# Shaping a nanobody against a YafQ family toxin

Target, a type II toxin-antitoxin system YafQ family toxin from Actinomycetota: MLRVAYTAKFQRDVKRLKKKHYDLGPLEALIDLVAQNTPEALEELRRRHNMHDLKGEWSGSRECHVANAGDWLVIWRDEDTFVIFQRTGSHDDLFR

Starting binder, a nanobody of 121 residues: EVQLVESGGGLVQAGGFLRLSCELRGSTLNAPRAAWFRQAPGKEREFVAGMGLFGEYAEFVKGRFTISRDNAKSTVYLQMSSLKPEDTAIYFCARSVRFGGGRNPESYQYWGRGTQVTVSS

The site is a helical face of the target that includes Lys18, Leu24, Leu27, Glu28, Ala29, Ile31 and Asp32, together with Arg3 and Tyr6 on a strand and Met1 in the N-terminal loop. Residues are numbered sequentially along each chain, without an antibody numbering scheme.

All structures and outcomes here come from computer prediction, not laboratory measurement. Each round swaps one or two binder residues in the baseline, the best design so far, and is compared with it.

## CDR2 and the helical face

Round 1. The binder's Phe54 rests against the target's Val14, Lys15, Lys18 and Leu24. What happens on swapping Phe54 to Trp?

Result: Predicted affinity is lower, and the starting design remains the baseline. The variant cannot be placed reliably on the target. Leu24 and the lysines' carbon chains offer a nonpolar surface that may fit a phenyl ring better than the larger indole.

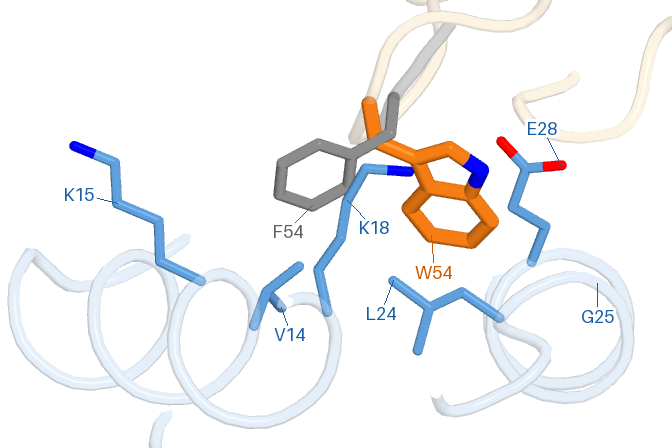
Phe54 to Trp near the target's Val14, Lys15, Lys18 and Leu24, with the old side chain gray, the new one orange and target residues blue. Here and below, any dashes link polar atoms that lie close in one sampled model; the text goes by what most predictions agree on, which may be fewer bonds.

Round 2. The binder's Leu53 packs against the target's Tyr6, Val14, Leu27, Glu28 and Ile31, with a backbone hydrogen bond to Glu28. How does Leu53 to Val fare?

Result: The swap lowers predicted affinity and is dropped. The binding geometry becomes uncertain. Valine is shorter and branches nearer the backbone, so it probably matches this hydrophobic patch less well.

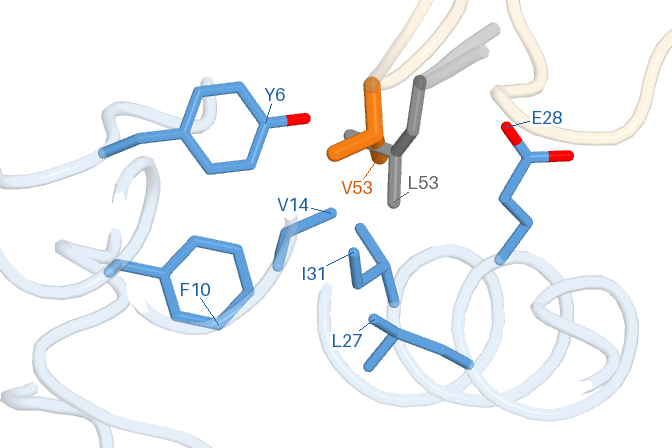
Leu53 to Val among the target's Tyr6, Val14, Leu27 and Ile31.

## CDR3 beside Ile31 and Asp32

Round 3. The binder's Arg98 grazes the target's Met1 and Asp32. Its neighbour Phe99 contacts the target's Val4, Tyr6, Glu28 and Ile31, with a backbone hydrogen bond to Asp32. What follows from Arg98 to Ile together with Phe99 to Leu?

Result: Predicted affinity is higher, and both swaps enter the baseline. Ile98 only brushes Asp32. Leu99 gives up Val4 and Tyr6 but keeps Glu28, Ile31 and the hydrogen bond, while the binder's Asn30 now meets the target's Arg3. A smaller residue at 99 may seat the nanobody better, though this round cannot separate the two swaps.

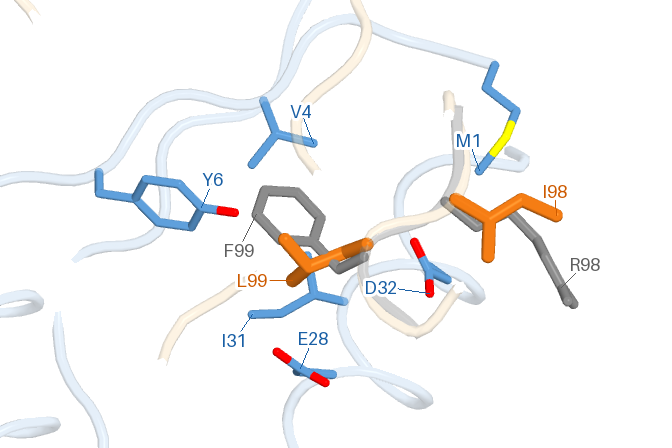
Arg98 to Ile and Phe99 to Leu, with the target's Met1, Tyr6, Glu28, Ile31 and Asp32.

Round 4. The binder's Leu99 now lies against the target's Glu28 and Ile31, its backbone bonded to Asp32. What does Leu99 to His do?

Result: Predicted affinity is lower, so leucine stays. No dependable pose emerges. A flat, polar imidazole is probably a poorer partner for Ile31 than an aliphatic side chain.

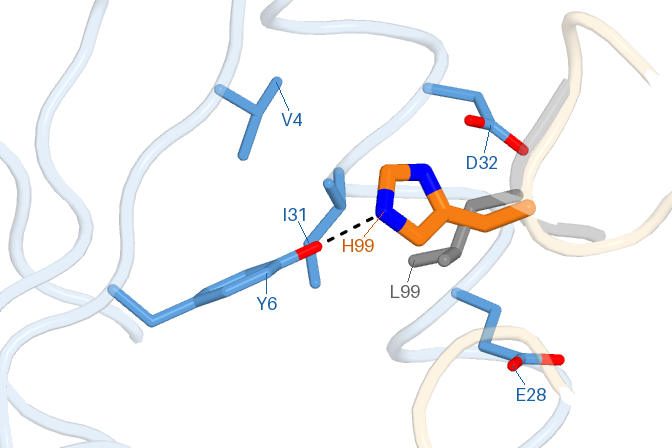
Leu99 to His beside the target's Glu28, Ile31 and Asp32.

## Around Lys18 and Glu28

Round 5. In this baseline, the binder's Phe54 touches the target's Lys18, Leu24 and Glu28. What is the effect of Phe54 to Lys?

Result: Predicted affinity is much lower, and the swap is discarded. The model finds no convincing placement. Lysine could in principle pair with Glu28, but it likely sacrifices the ring's packing and brings a positive charge near Lys18.

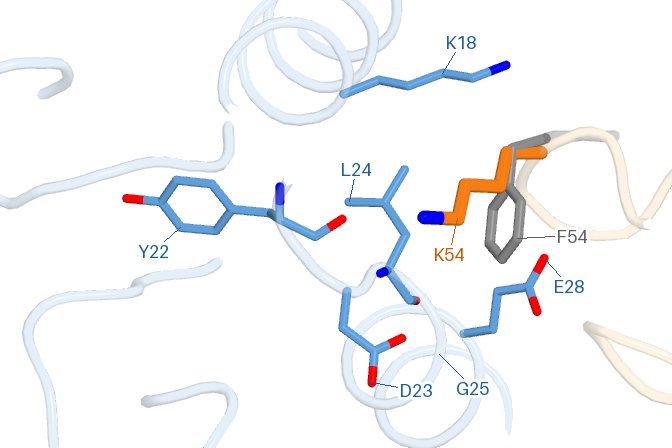
Phe54 to Lys, laid onto the earlier design's pose near the target's Lys18, Leu24 and Glu28.

Round 6. The binder's Arg33, in CDR1, makes only glancing contact with the target's Glu28. What comes of Arg33 to Ile?

Result: The variant has much lower predicted affinity, and arginine is kept. Its pose is unresolved. So faint a contact hardly explains the loss, but arginine may offset Glu28's negative charge or support the binder's loops.

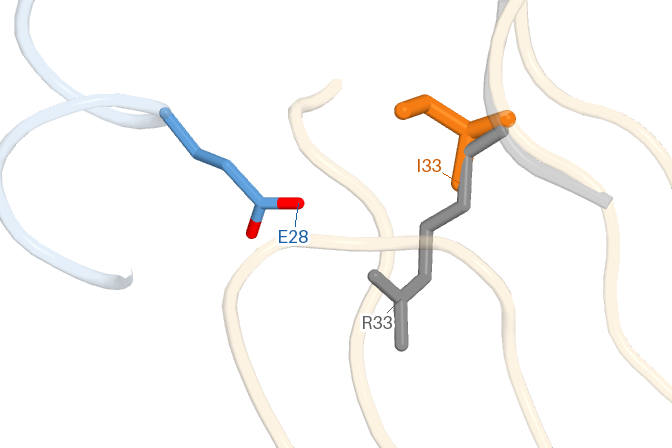
Arg33 to Ile, laid onto the earlier design's pose near the target's Glu28.

Round 7. The binder's Phe54 covers the target's Lys18, Leu24 and Glu28, and Leu99 meets Glu28, Ile31 and Asp32. How do Phe54 to Glu and Leu99 to His fare together?

Result: Predicted affinity is much lower, and neither is kept. There is no trustworthy pose. His99 is already unfavorable alone, and Glu54 may add to the cost by replacing a nonpolar ring with an acid near Glu28.

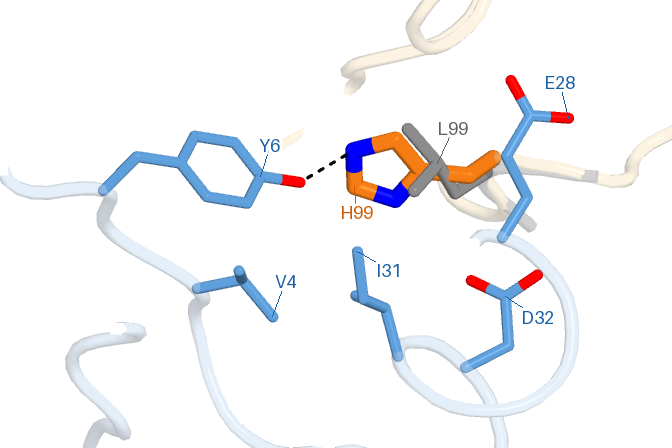
Leu99 to His near the target's Tyr6, Glu28, Ile31 and Asp32.

Round 8. The binder's Leu53 sits against the target's Tyr6, Val14, Leu27 and Glu28, while Gly55 skims Lys18. What about Leu53 to Met with Gly55 to Glu?

Result: The pair gives lower predicted affinity and is set aside. The complex is too uncertain to show whether Glu55 reaches Lys18. Methionine may fit less snugly, or the loop may need glycine's backbone freedom.

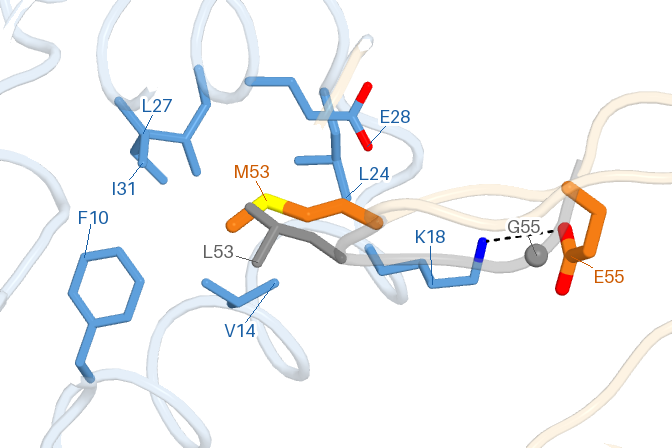
Leu53 to Met and Gly55 to Glu, with the target's Val14, Lys18, Leu27 and Glu28.

Round 9. With the binder's Gly55 just reaching the target's Lys18, and Leu99 against Glu28 and Ile31, what follows from Gly55 to Ala plus Leu99 to Arg?

Result: Predicted affinity is much lower, leaving the baseline unchanged. The binder has no clear placement. Despite the acids nearby, arginine may be a poor cover for Ile31, and Ala55 could also strain CDR2.

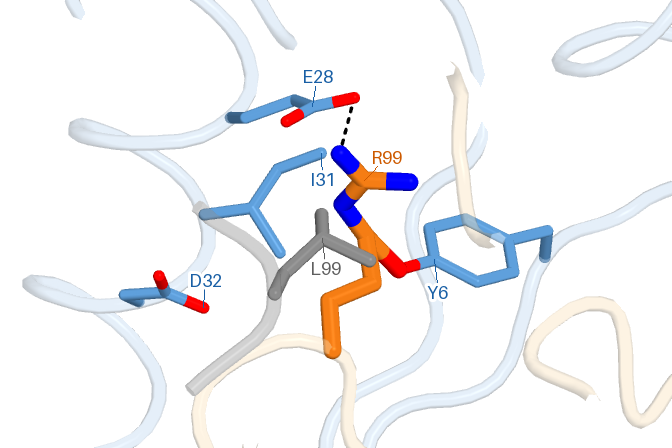
Leu99 to Arg near the target's Glu28, Ile31 and Asp32.

## CDR3 between the helix and Met1

Round 10. The binder's Leu99 still contacts the target's Glu28, Ile31 and Asp32. What does Leu99 to Phe do alone, with Ile98 in place?

Result: Restoring the ring makes predicted affinity much lower, so Leu99 remains. The pose is no longer dependable. This isolates position 99, suggesting that leucine matters in round 3 and that hydrophobicity alone is not enough here.

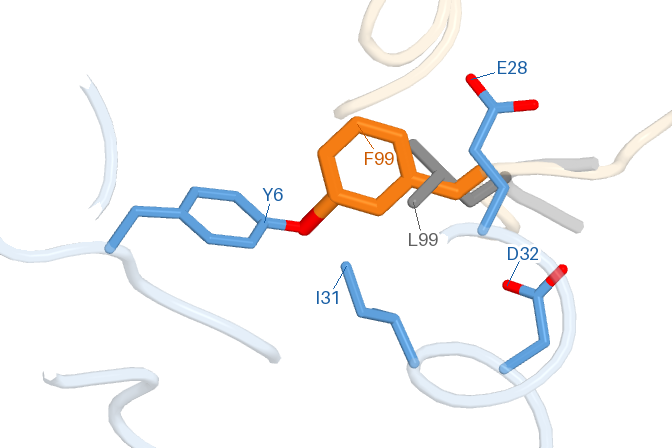
Leu99 to Phe beside the target's Tyr6, Glu28 and Ile31.

Round 11. The binder's Gly100 makes a backbone hydrogen bond to the target's Asp32. How does Gly100 to Ile compare?

Result: Predicted affinity is lower, and glycine stays. Ile100 keeps the bond and adds packing against the target's Glu28 and Ala29, so the contacts do not explain the loss. Its branched bulk may be awkward so near the helix.

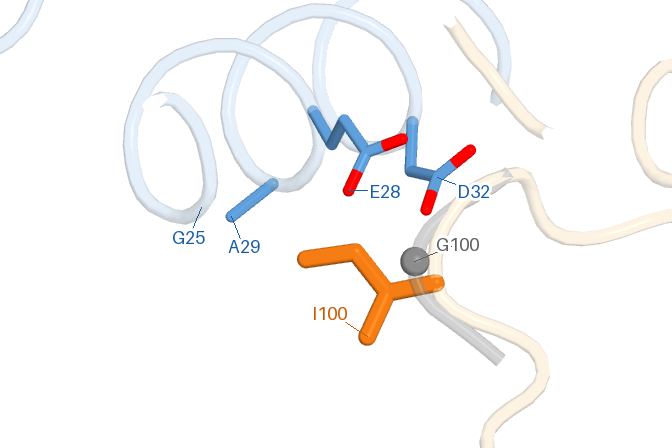
Gly100 to Ile facing the target's Glu28, Ala29 and Asp32.

Round 12. The binder's Val97 lightly touches the target's Met1. What happens with Val97 to Trp?

Result: Lower predicted affinity rules this swap out. The model cannot settle on a pose. The large ring may crowd the target's N-terminus or reshape CDR3.

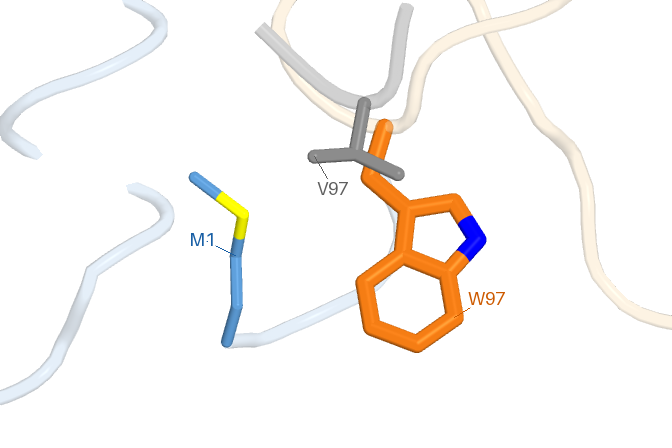
Val97 to Trp near the target's Met1.

Round 13. The binder's Ile98 is at the fringe of the target's Asp32. What does Ile98 to Lys bring?

Result: Predicted affinity is higher, and Lys98 joins the baseline. Contact with Asp32 stays faint, with no salt bridge. Lysine plausibly suits an exposed position near an acid better than isoleucine does.

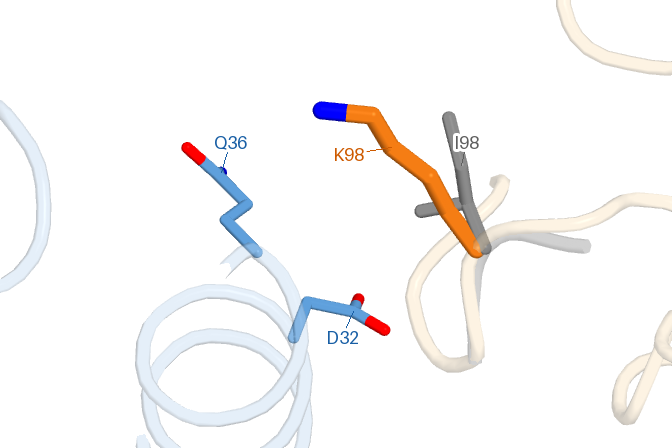
Ile98 to Lys near the target's Asp32 and Gln36.

## The strand and its neighbouring helix

Round 14. The binder's Thr28, in CDR1, grazes the target's Arg3. What is the effect of Thr28 to Asp?

Result: The swap yields higher predicted affinity and is carried forward. Asp28 forms a salt bridge and a backbone hydrogen bond with Arg3, and the binder's Asn30 gains a hydrogen bond to the backbone of the target's Met1. The charge pair likely anchors CDR1 along this edge.

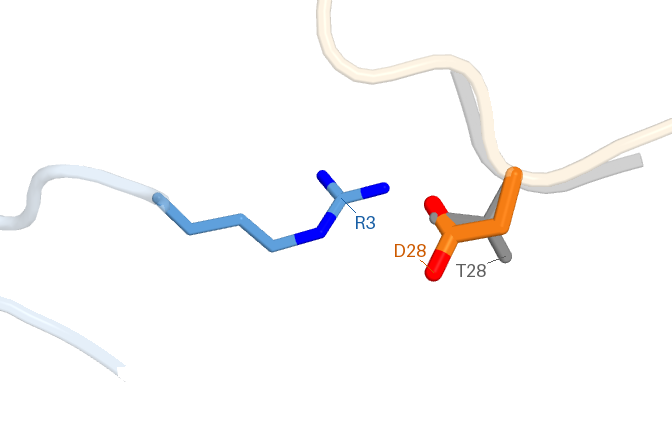
Thr28 to Asp beside the target's Arg3.

Round 15. The binder's Lys98 brushes the target's Asp32, and Leu99 packs against Glu28 and Ile31. How do Lys98 to Asn and Leu99 to Lys fare?

Result: Predicted affinity is much lower, and both are rejected. No reliable complex is modelled. Shifting the positive charge one position along probably costs the nonpolar contact with Ile31, though Asn98 may share the blame.

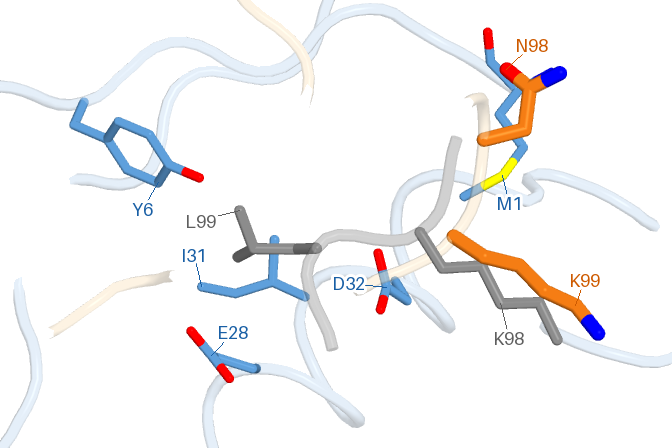
Lys98 to Asn and Leu99 to Lys, laid onto the earlier design's pose near the target's Glu28, Ile31 and Asp32.

Round 16. The binder's Gly100 still offers only its backbone bond to the target's Asp32. What comes of Gly100 to Ala?

Result: Predicted affinity is higher, so Ala100 enters the baseline. It keeps the bond and packs against the target's Glu28 and Ala29, while the binder's Arg33 gains a salt bridge with Glu28. Ile100 touches the same residues in an earlier baseline, which suggests room for a methyl group but little more.

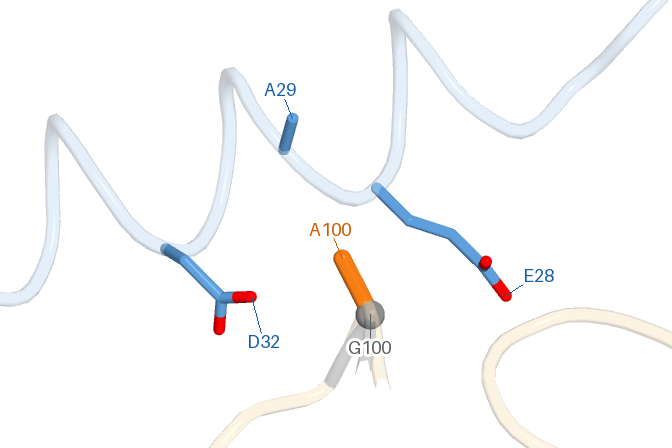
Gly100 to Ala facing the target's Glu28, Ala29 and Asp32.

Round 17. The binder's Asn30 bonds to the backbone of the target's Met1 and rests on Arg3, while Leu99 holds its place at Glu28 and Ile31. What follows from Asn30 to Arg with Leu99 to Phe?

Result: The pair has much lower predicted affinity and is dropped. Phe99 adds the target's Val4, and the binder's Lys98 packs against Asp32. However, Arg30 merely skims Met1, and the binder's Asp28 loses both links to Arg3. Repulsion between the two arginines may dislodge CDR1.

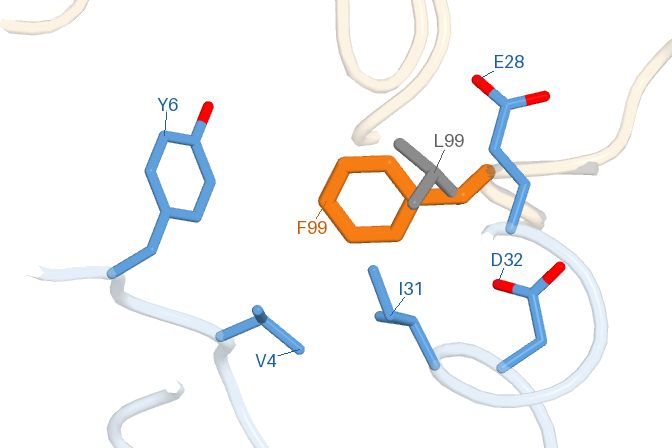
Leu99 to Phe with the target's Val4, Glu28, Ile31 and Asp32.

Round 18. Starting from the same contacts with the target's Glu28, Ile31 and Asp32, what does the binder's Leu99 to Phe do with Asn30 left intact?

Result: Predicted affinity is lower, and leucine is retained. Phe99 adds the target's Val4 and Tyr6, and the binder's Lys98 presses on Asp32, so lost contacts are not the explanation. The ring may simply fit less comfortably. The CDR1 bonds survive, implicating Arg30 in the previous round's larger loss.

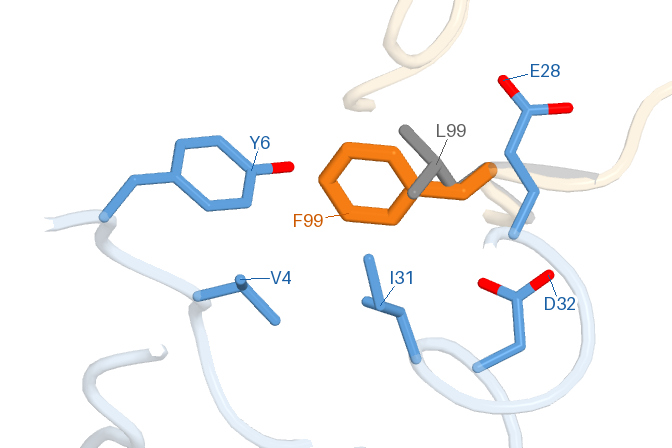
Leu99 to Phe among the target's Val4, Tyr6, Glu28 and Ile31.

Round 19. The binder's Leu29 just touches the target's Arg3. Leu53 packs against the target's Tyr6, Leu27, Glu28 and Ile31, its backbone bonded to Glu28. What about Leu29 to Arg with Leu53 to Phe?

Result: Predicted affinity is lower, and the baseline stands. Arg29 finds no lasting target contact, and Phe53 trades Leu27 for Val14. The binder's Lys98 gains packing on Asp32, but Asp28 loses its links to Arg3 and Asn30 its bond to Met1. Either swap could be shifting CDR1.

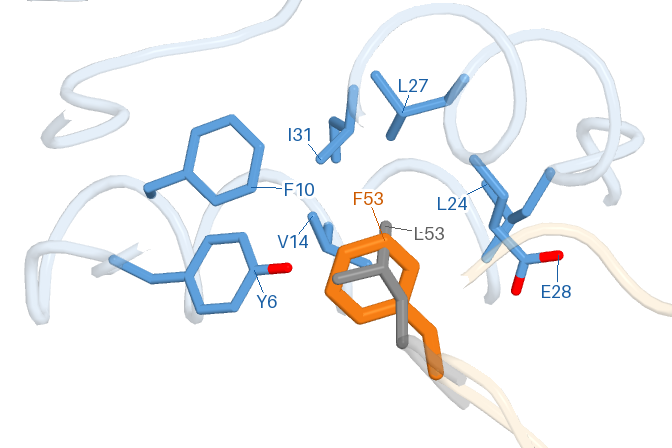
Leu53 to Phe among the target's Tyr6, Val14, Leu27 and Ile31.

## What this target wants from a binder

The best design is the baseline from round 16: EVQLVESGGGLVQAGGFLRLSCELRGSDLNAPRAAWFRQAPGKEREFVAGMGLFGEYAEFVKGRFTISRDNAKSTVYLQMSSLKPEDTAIYFCARSVKLAGGRNPESYQYWGRGTQVTVSS

It differs from the start by Thr28 to Asp, Arg98 to Lys, Phe99 to Leu and Gly100 to Ala. Its predicted affinity is much higher, and its interface is modelled with confidence.

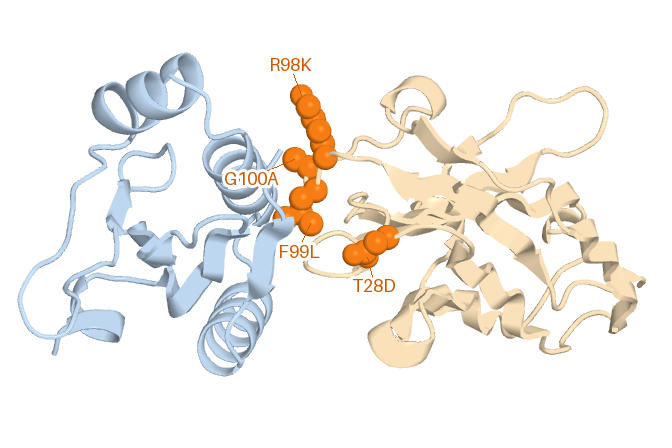
The whole final complex, with the target pale blue, the binder pale orange and side chains that differ from the start as orange spheres.

The predictions favor a closely fitted hydrophobic core: the binder's Leu53 against the target's Tyr6, Leu27 and Ile31, Phe54 against Lys18 and Leu24, and Leu99 against Glu28 and Ile31. Beside the target's Ala29, position 100 does best with a small alanine. Binder backbone hydrogen bonds run from 53 to Glu28 and from 99 and 100 to Asp32.

Around that core, the predictions favor complementary polar groups. The binder's Asp28 pairs with the target's Arg3, Asn30 with Met1's backbone, and Arg33 with Glu28, while Lys98 lies near Asp32. The binder's Glu56 remains near the like-charged Glu28, a possible liability that no round tests.

They disfavor polar, charged or aromatic replacements for the binder's Leu99, lysine or tryptophan at 54, valine at 53, bulk at 97 or 100, and losing Arg33. Arginine at 29 or 30 and replacements for Gly55 also look unpromising, though these appear only in paired swaps. Throughout, side-chain fit and charge are better guides to predicted affinity than extra contact alone.